Target, a DUF402 domain-containing protein from Thermaceae: MSPAWPLRPGQKVRVEFYKYPEEALHYFWEAEVVEVRPEGVLTLLPQGGVFHHVGKGRSLVLDHDAYVAFFPGAWYSGGPDVREGRVLEYYWNVQTPALWTGEAFRQYDLELDVKCRADHTCEVFDREEFLAKRPLYPRAWVEEAERAVEAVFRHMREGRWPVLPPGKPLPWMERI

Starting binder: MVRPESSFVVDDDGDVRSYLFRLYDDDDDIGASVSVDIDADADVDEDDVLEEAIDIFEAYRHR

Co-folded model of the target and the binder:
């Protein structure tokens, strides 16, 4: 049985991404828990929600729903960005496993991102940033980050929650 | 490619108090808006404020 975070739908949570080795808060936002399953928790930063970039001292307001699932013990998180019932893209962060603090999901961003289209084709981004950081990370983190990219591709290929069927936009929100 | 759209808010004297930039990625239609408040005494070039807004949007796209 998967570890349970003590979370319920409707609950507000903070999401905090830190950079390593600086251990500095880099991004944060407030999300709402929308679904809890044994395999993880799906959160929503809704259209009109605010994304905060601490380093630049600026924020932006989303024109779409950003869904992010956290999976206990996994070295990635992510989900679909949705507007008007359509998946615009899937955004996946490679990260240290999320730590639930009682208020926030806290993790280190490991630079690698995977972006996937609605048809589930995927690309890896920011490899140069990751390669530059590799000497600074614990060796085990490098190994896990590399495996996490493969795990994301497998997650998309297998269509596991919260991934939706590939192809044209569907009103998938009704099925969740 | 980022495609900016801008608007602004003025005070009773017609001075700009904030800019609102709507920014879109042409490839996937992901978008966001950035609001930048202008200090009463500031002499601010809109192009510089827009560059800042684009920079934060790009940071989001690579979060």
């Amino acid at each position: 049985m998967s570890p349970a975070w003590p979370l319920r739908p409707g609950q507000k949570v903070r999401v905090e991404f830190y950079k390593y080795p600086e251990e500095a808060l880099h991004y944060f936002w407030e999300a709402e828990v929308v679904e809890v399953r044994p395999e993880g928790v799906l959160t929503l930063l809704p259209q009109g929600g605010v994304f905060h970039h601490v380093g630049k001292g600026r924020s932006l307001v989303l024109d779409h729903d950003a869904y992010v699932a956290f999976f206990p013990g996994a070295w990635y998180s992510g989900g679909p960005d949705v507007r008007e019932g359509r998946v615009l893209e899937y955004y996946w962060n490679v990260q240290t496993p999320a730590l639930w603090t009682g208020e926030a999901f806290r993790q280190y961003d490991l630079e690698l991102d995977v972006k996937c289209r609605a048809d589930h084709t995927c690309e890896v981004f920011d490899r140069e940033e990751f390669l530059a950081k590799r000497p600074l990370y614990p060796r085990a983190w490098v190994e896990e980050a590399e495996r996490a990219v493969e795990a994301v591709f497998r997650h998309m290929r297998e269509g596991r929650w919260p991934v939706l069927p590939p192809g044209k936009p569907l009103p998938w929100m009704e099925r969740i | 490619m980022v495609r900016p759209e801008s608007s602004f808010v003025v005070d009773d004297d017609g001075d700009v108090r904030s800019y609102l930039f709507r920014l879109y990625d042409d490839d996937d239609d992901i978008g966001a808006s950035v609001s930048v408040d202008i200090d009463a005494d500031a002499d601010v070039d809109e192009d510089d404020v827009l560059e800042e807004a684009i920079d934060i949007f790009e940071a989001y796209r690579h979060r």

All structures and binding outcomes here are computer predictions, not measurements.

## Candidate 1

Val36Ile + Asp55Gly + Ile56Gly + Phe57Leu alters one strand residue and three in the binder's helix. Asp55 forms a salt bridge with target Lys56, and Ile56 packs against target Lys56, Arg58 and Leu60. Val36 and Phe57 only graze the target.

Our model suggests that these mutations greatly hinder recognition. Ile36 now rests on target Arg58, but the glycines give up the bridge and the packing, and probably loosen the helix.

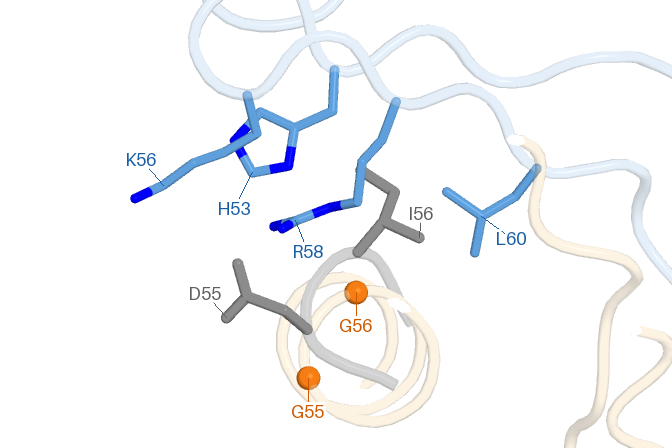
Ile56Gly and Asp55Gly near target Lys56, Arg58 and Leu60, with old side chains gray, new ones orange and target residues blue. Here and below, any dashes link polar atoms that lie close in one sampled model; only those that persist from model to model count as bonds in the text.

## Candidate 2

In Phe8Ile + Ile30Asp + Glu52Asp, binder Phe8 has no steady contact, strand residue Ile30 packs against target His64, Asp81, Leu88 and Glu89, and helical Glu52 pairs with target Arg58.

Versus the best design so far, this is probably a much weaker binder. No reliable pose emerges. Asp30 would replace hydrophobic packing with a negative charge beside two target acids, a plausible cause.

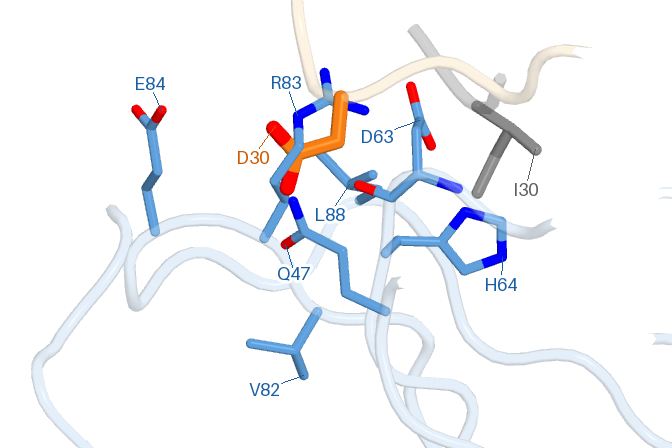
Ile30Asp, overlaid on the earlier pose, near target His64, Arg83 and Leu88.

## Candidate 3

Val36Tyr + Tyr60Gln + Arg63Phe replaces marginal Val36 and two well-connected binder residues. Helical Tyr60 lies against target Phe51, Leu60, Leu62 and His64, hydrogen-bonding to the last. Terminal Arg63 packs against target Tyr27, Phe51 and Tyr91 and forms a salt bridge with Asp81.

The predicted comparison comes out far worse. The model cannot place the binder with confidence, perhaps because Gln60 lacks the ring and Phe63 the charge.

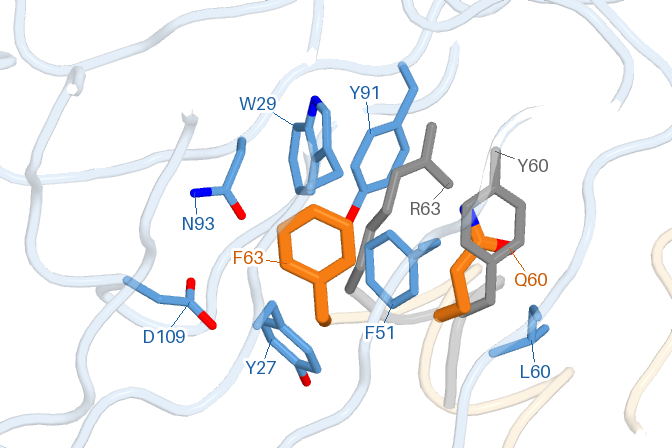
Arg63Phe and Tyr60Gln near target Tyr27, Phe51, Leu60 and Tyr91.

## Candidate 4

Next is Tyr24Met + Asp28Asn + Ala32Ile. Binder Tyr24 brushes target Asp63, loop residue Asp28 sits near like-charged target Glu89, and strand residue Ala32 touches target Leu60.

This binder is predicted to roughly match the best design so far and is not kept. Asn28 hydrogen-bonds to target Glu89 and Ile32 still meets Leu60. Binder Asp29 loses its salt bridge to target Arg83, possibly offsetting the relieved repulsion.

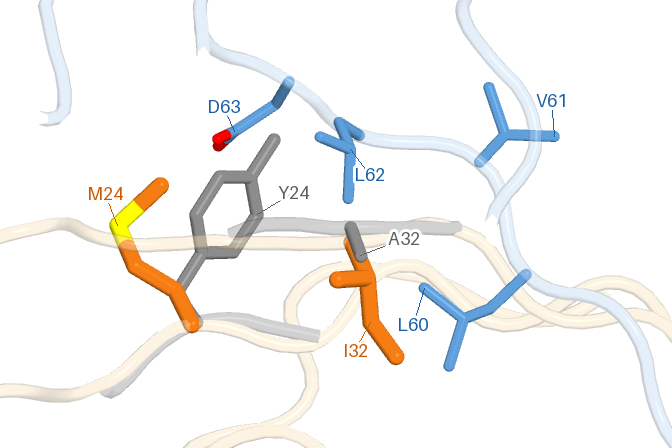
Ala32Ile and Tyr24Met near target Leu60 and Asp63.

## Candidate 5

Gly31Pro + Tyr60Trp + Arg61Lys changes the Tyr60 ring and two other binder contacts. Gly31 pairs its backbone with target Asp63, and helical Arg61 bridges to target Glu89 while lying near positive Lys115.

With these applied, binding is presumably reduced. Pro31 keeps the pairing. Trp60 additionally reaches target Leu45 and Ala66 but loses the His64 hydrogen bond, and binder residues 29 and 61 lose their salt bridges. Wider packing apparently does not repay these polar losses.

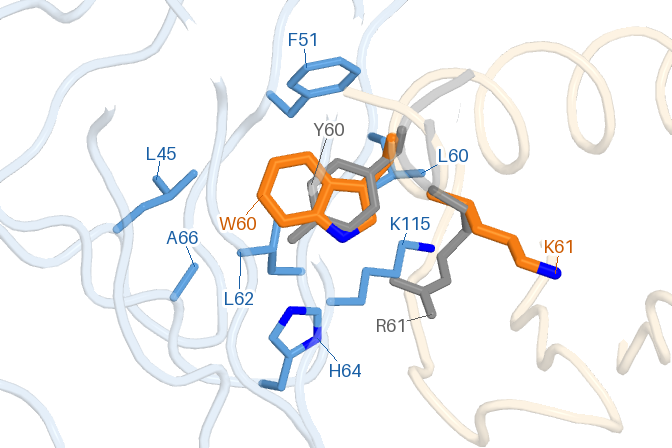
Tyr60Trp and Arg61Lys near target Phe51, His64, Ala66 and Lys115.

## Candidate 6

In Ser33Gly + Glu52Asn + Ile56Val, binder Ser33 pairs its backbone with target Val61, while Glu52 and Ile56 both engage target Arg58.

The prediction places this candidate far below the best design so far. Gly33 and Val56 keep their predecessors' contacts, but Asn52 offers target Arg58 only a hydrogen bond. The lost charge pair and a more flexible strand are likely costs.

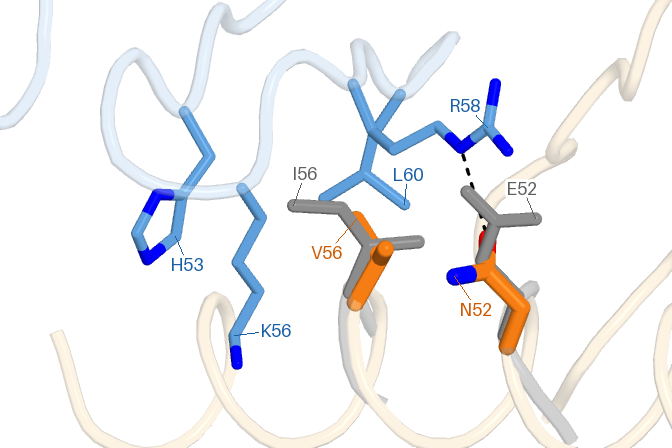
Ile56Val and Glu52Asn near target Lys56, Arg58 and Leu60.

## Candidate 7

Asp55Leu + Phe57Tyr + Tyr60Leu stays within the binder's helix. Asp55 pairs with target Lys56, Phe57 skims target Leu60, and Tyr60 covers the patch around target Phe51.

Our model suggests that recognition suffers badly, and it finds no dependable pose. Leu60 in the binder stays hydrophobic but lacks tyrosine's reach and hydroxyl, which may contribute.

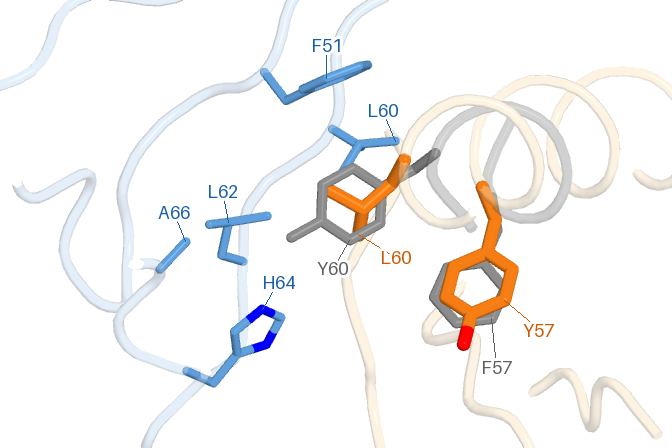
Tyr60Leu and Phe57Tyr near target Phe51, Leu60 and His64.

## Candidate 8

Tyr24Asn + Val34Asn + Phe57Ile changes binder residues that only lightly touch target Asp63, Ser59 and Leu60.

Versus the best design so far, this variant is probably far weaker. Its placement is uncertain, and such slight contacts do not explain the drop. These residues may support the binder's own fold.

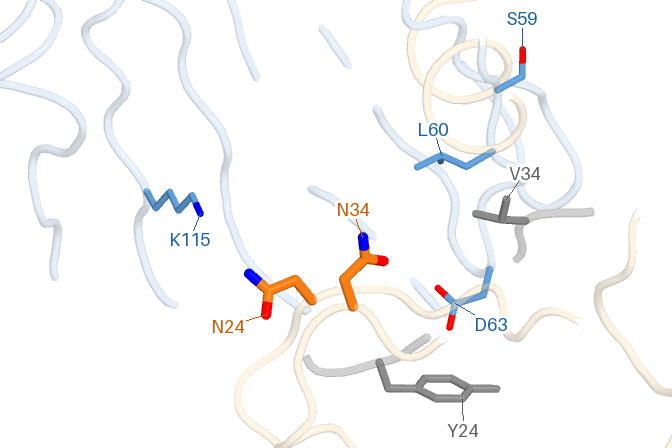
Val34Asn and Tyr24Asn, overlaid on the earlier pose, near target Ser59, Leu60 and Asp63.

## Candidate 9

In Asp28Glu + Asp55Gly + Ala59Ile, binder Asp28 neighbors target Glu89, while helical Asp55 and Ala59 both contact target Lys56.

The computed outcome is worse than the best design so far. Ile59 adds packing on target His53, but Glu28 retains the repulsion and Gly55 makes no steady contact. Glycine in the helix may again be costly.

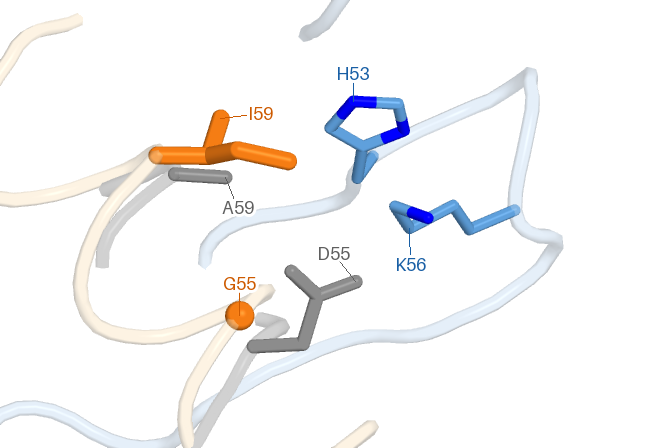
Ala59Ile and Asp55Gly near target His53 and Lys56.

## Candidate 10

Asp29Gly + Asp39Pro + Ile56Val changes both ends of the binder's contacting strand, plus the helix. Asp29 holds target Arg83 by a salt bridge and a backbone hydrogen bond, Asp39 has no steady contact, and Ile56 spans target Lys56, Arg58 and Leu60.

This binder is predicted to outbind the best design so far, and all three mutations carry forward. Gly29 keeps only the backbone bond, Pro39 makes no steady contact, and Val56 packs only on target Arg58. The contacts do not explain the gain; glycine and proline may suit the local backbone.

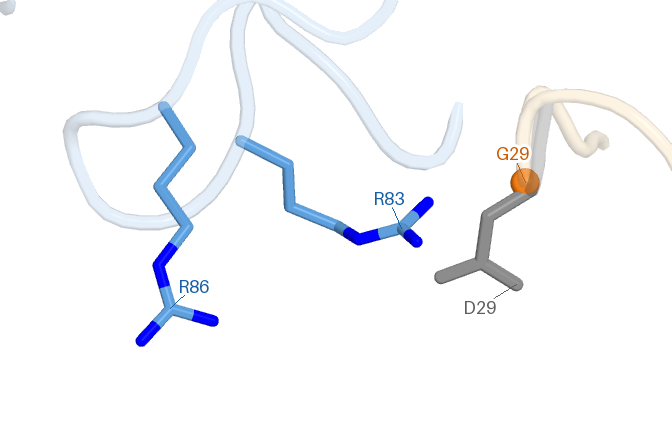
Asp29Gly near target Arg83 and Arg86.

## Candidate 11

Ser33Leu + Asp37Gln + Ala59Arg + Arg63Ala follows. Binder Ser33 pairs with target Val61, Asp37 grazes target Arg58, Ala59 now has a backbone hydrogen bond to target Tyr27, and Arg63 bridges to target Asp81.

With these applied, binding is presumably much reduced, and no convincing pose forms. Ala63 cannot keep the bridge, and Arg59 would bring positive charge near target Lys56.

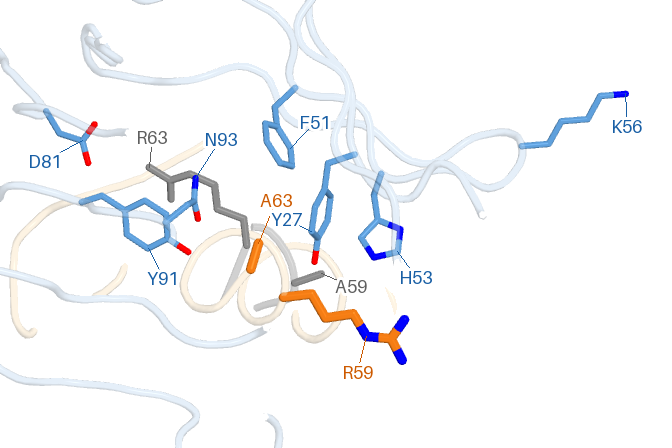
Arg63Ala and Ala59Arg near target Tyr27, Lys56, Asp81 and Tyr91.

## Candidate 12

Ala32Tyr + Ser33Leu + Arg63Trp puts bulky groups at three binder positions. Ala32 and Ser33 lie along target Leu60 and Val61, and Arg63 sits among the target's aromatic rings.

The model ranks it far below the best design so far and leaves its pose unresolved. Tryptophan cannot pair with target Asp81, and the larger strand residues may crowd the interface.

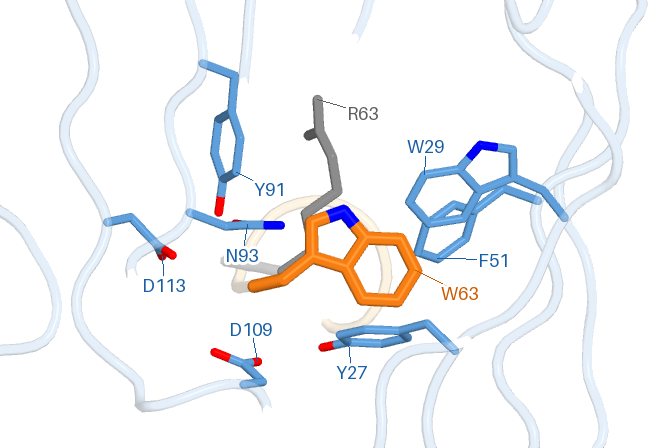
Arg63Trp, overlaid on the earlier pose, near target Tyr27, Phe51 and Tyr91.

## Candidate 13

In Ser33Asp + Ala59Thr + Arg61Glu + Arg63Ala, binder Ser33 and Ala59 make backbone bonds to target Val61 and Tyr27. The two arginines bridge to target Glu89 and Asp81.

Our model suggests that this set hinders recognition. Asp33 keeps the strand pairing and Thr59 meets target His53 and Lys56, but both arginine bridges vanish. Ala63 also loses its packing on target Phe51 and Tyr91, a likely cost. Since a pose survives, Arg63Ala alone probably does not explain candidate 11.

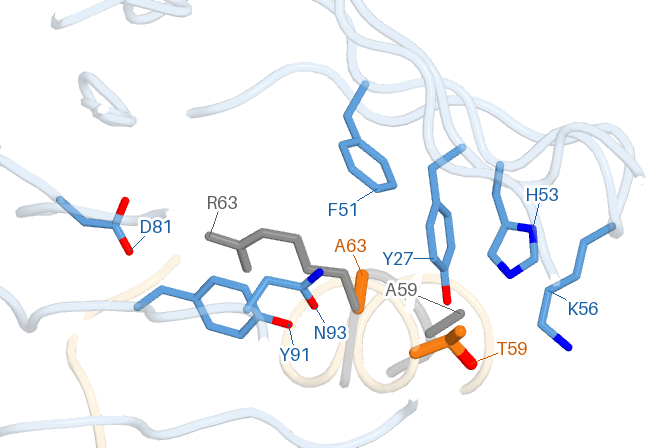
Arg63Ala and Ala59Thr near target Tyr27, His53, Asp81 and Tyr91.

## Candidate 14

Gly29Leu + Asp55Asn + Arg61Glu + Arg63Leu replaces the same two binder arginines. Gly29 bonds through its backbone to target Arg83, and Asp55 now only brushes target Lys56.

Versus the best design so far, this is probably a far weaker binder, with no trustworthy pose. Leu63 cannot reproduce the charge pair, and Leu29 may resist a backbone shape that glycine allows.

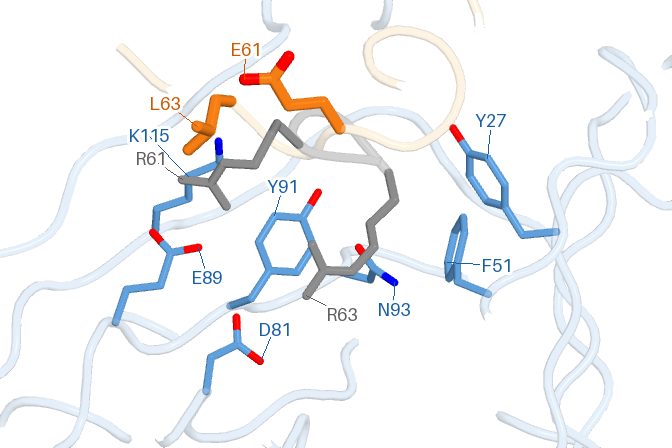
Arg63Leu and Arg61Glu, overlaid on the earlier pose, near target Asp81, Glu89, Tyr91 and Lys115.

## Candidate 15

In Ala32Glu + Phe57Val + Arg61Tyr, binder Ala32 and, faintly, Phe57 touch target Leu60. Arg61 lies near target Glu89 and Lys115.

The predicted result is far worse, without a settled pose. Glu32 would put charge against a leucine, whereas hydrophobic Ile32 was tolerated. Shrinking Phe57 may also disturb the fold.

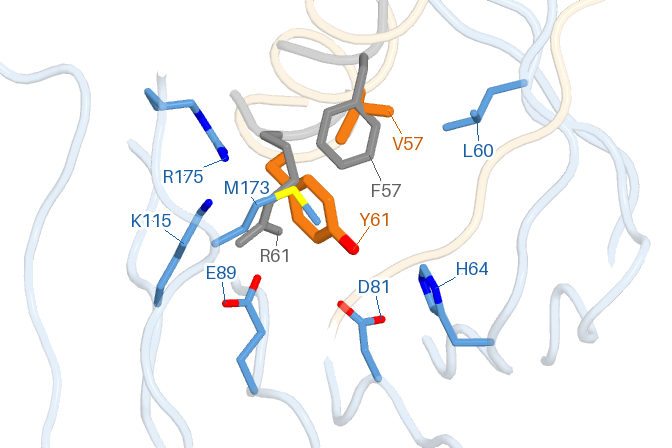
Arg61Tyr and Phe57Val near target Leu60, Glu89 and Lys115.

## Candidate 16

Asp11Ile + Asp28Thr + Ser33Thr + Arg61Leu removes three binder charges. Asp11 has no steady contact, Asp28 is near target Glu89, and Ser33 pairs with target Val61. Arg61 bridges to Glu89 but sits close to target Lys115.

This binder is predicted to outperform the best design so far, and all four mutations are kept. Thr28 packs on target Glu89, Thr33 maintains the pairing, and Leu61 retains a backbone bond to Lys115. Removing two like-charge encounters may outweigh the lost bridge, and threonine suits strands, though no mutation is isolated.

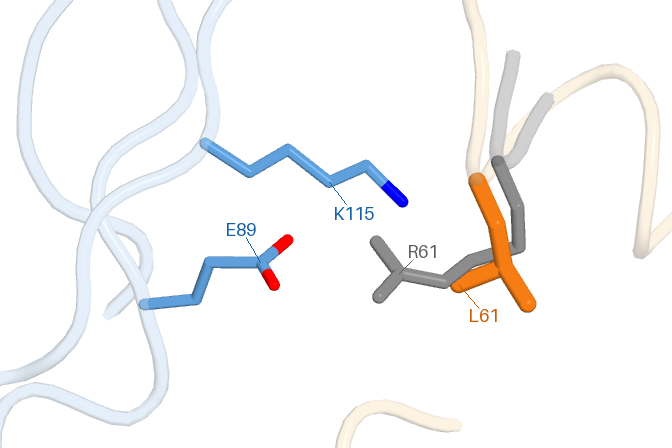
Arg61Leu near target Glu89 and Lys115.

## Candidate 17

Glu52Asp + Ala59Leu + Tyr60Thr + His62Tyr reworks the binder's helix. Glu52 pairs with target Arg58, Ala59 bonds to target Tyr27, Tyr60 covers its hydrophobic patch, and His62 rests on target Phe125.

With these applied, binding is presumably sharply reduced. Asp52 keeps the bridge, Leu59 meets target His53 and Lys56, and Tyr62 adds Lys115. Thr60, however, no longer reaches target Leu62 or His64, probably the main loss.

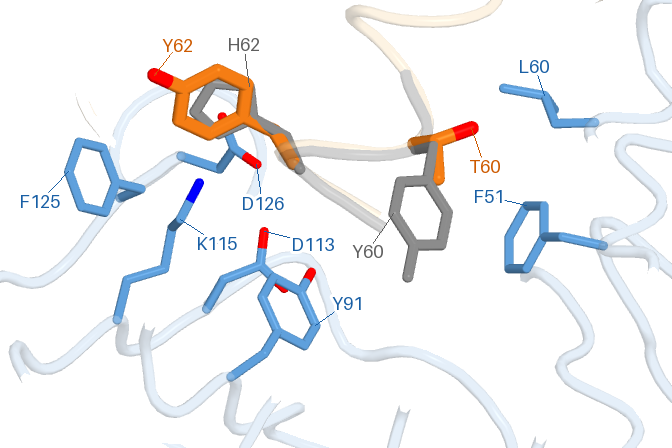
Tyr60Thr and His62Tyr near target Phe51, Leu60, Lys115 and Phe125.

## Candidate 18

In Val9Thr + Ile11Thr + Thr28Ser, binder Val9 and Ile11 make no steady contact, while Thr28 packs on target Glu89.

The prediction places it about level with the best design so far, which stays. Ser28 keeps the contact, suggesting that a small neutral residue suffices.

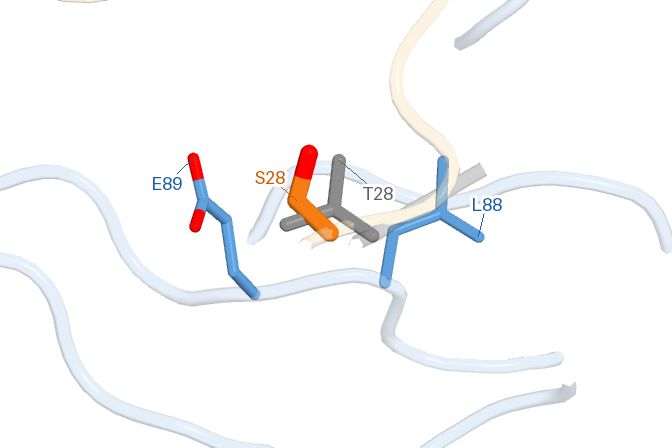
Thr28Ser near target Leu88 and Glu89.

## What the target wants

The best design overall is candidate 16, combining Asp11Ile + Asp28Thr + Asp29Gly + Ser33Thr + Asp39Pro + Ile56Val + Arg61Leu: MVRPESSFVVIDDGDVRSYLFRLYDDDTGIGATVSVDIPADADVDEDDVLEEAIDVFEAYLHR

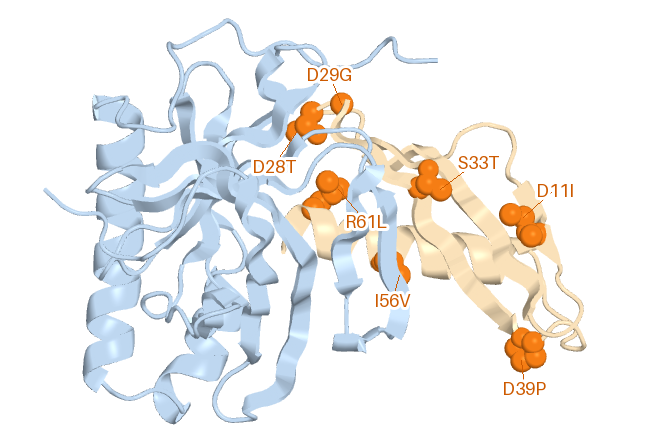
The final complex, with the target pale blue, the binder pale orange and side chains that differ from the start as orange spheres.

The predictions favor a binder strand that pairs through Gly31 and Thr33 with target Asp63 and Val61. Beside these, they favor hydrophobic residues: Ile30 against target Leu88, and positions 32 and 34 against target Leu60.

On the helix, they favor Tyr60, whose ring covers target Phe51, Leu60 and Leu62 while its hydroxyl can bond to His64. They also favor an acid at 52 and a modest hydrophobic residue at 56, both facing target Arg58. At the terminus, Arg63 supplies both packing against target Tyr27, Phe51 and Tyr91 and a charge for Asp81. Neutral residues appear suitable at binder positions 28 and 61, near target Glu89 and Lys115.

The predictions disfavor acids at binder positions 30 and 32, glycine within the helix, and replacing Tyr60, Arg63 or even the lightly contacting Phe57. Because every candidate combines mutations, these individual preferences remain inferences.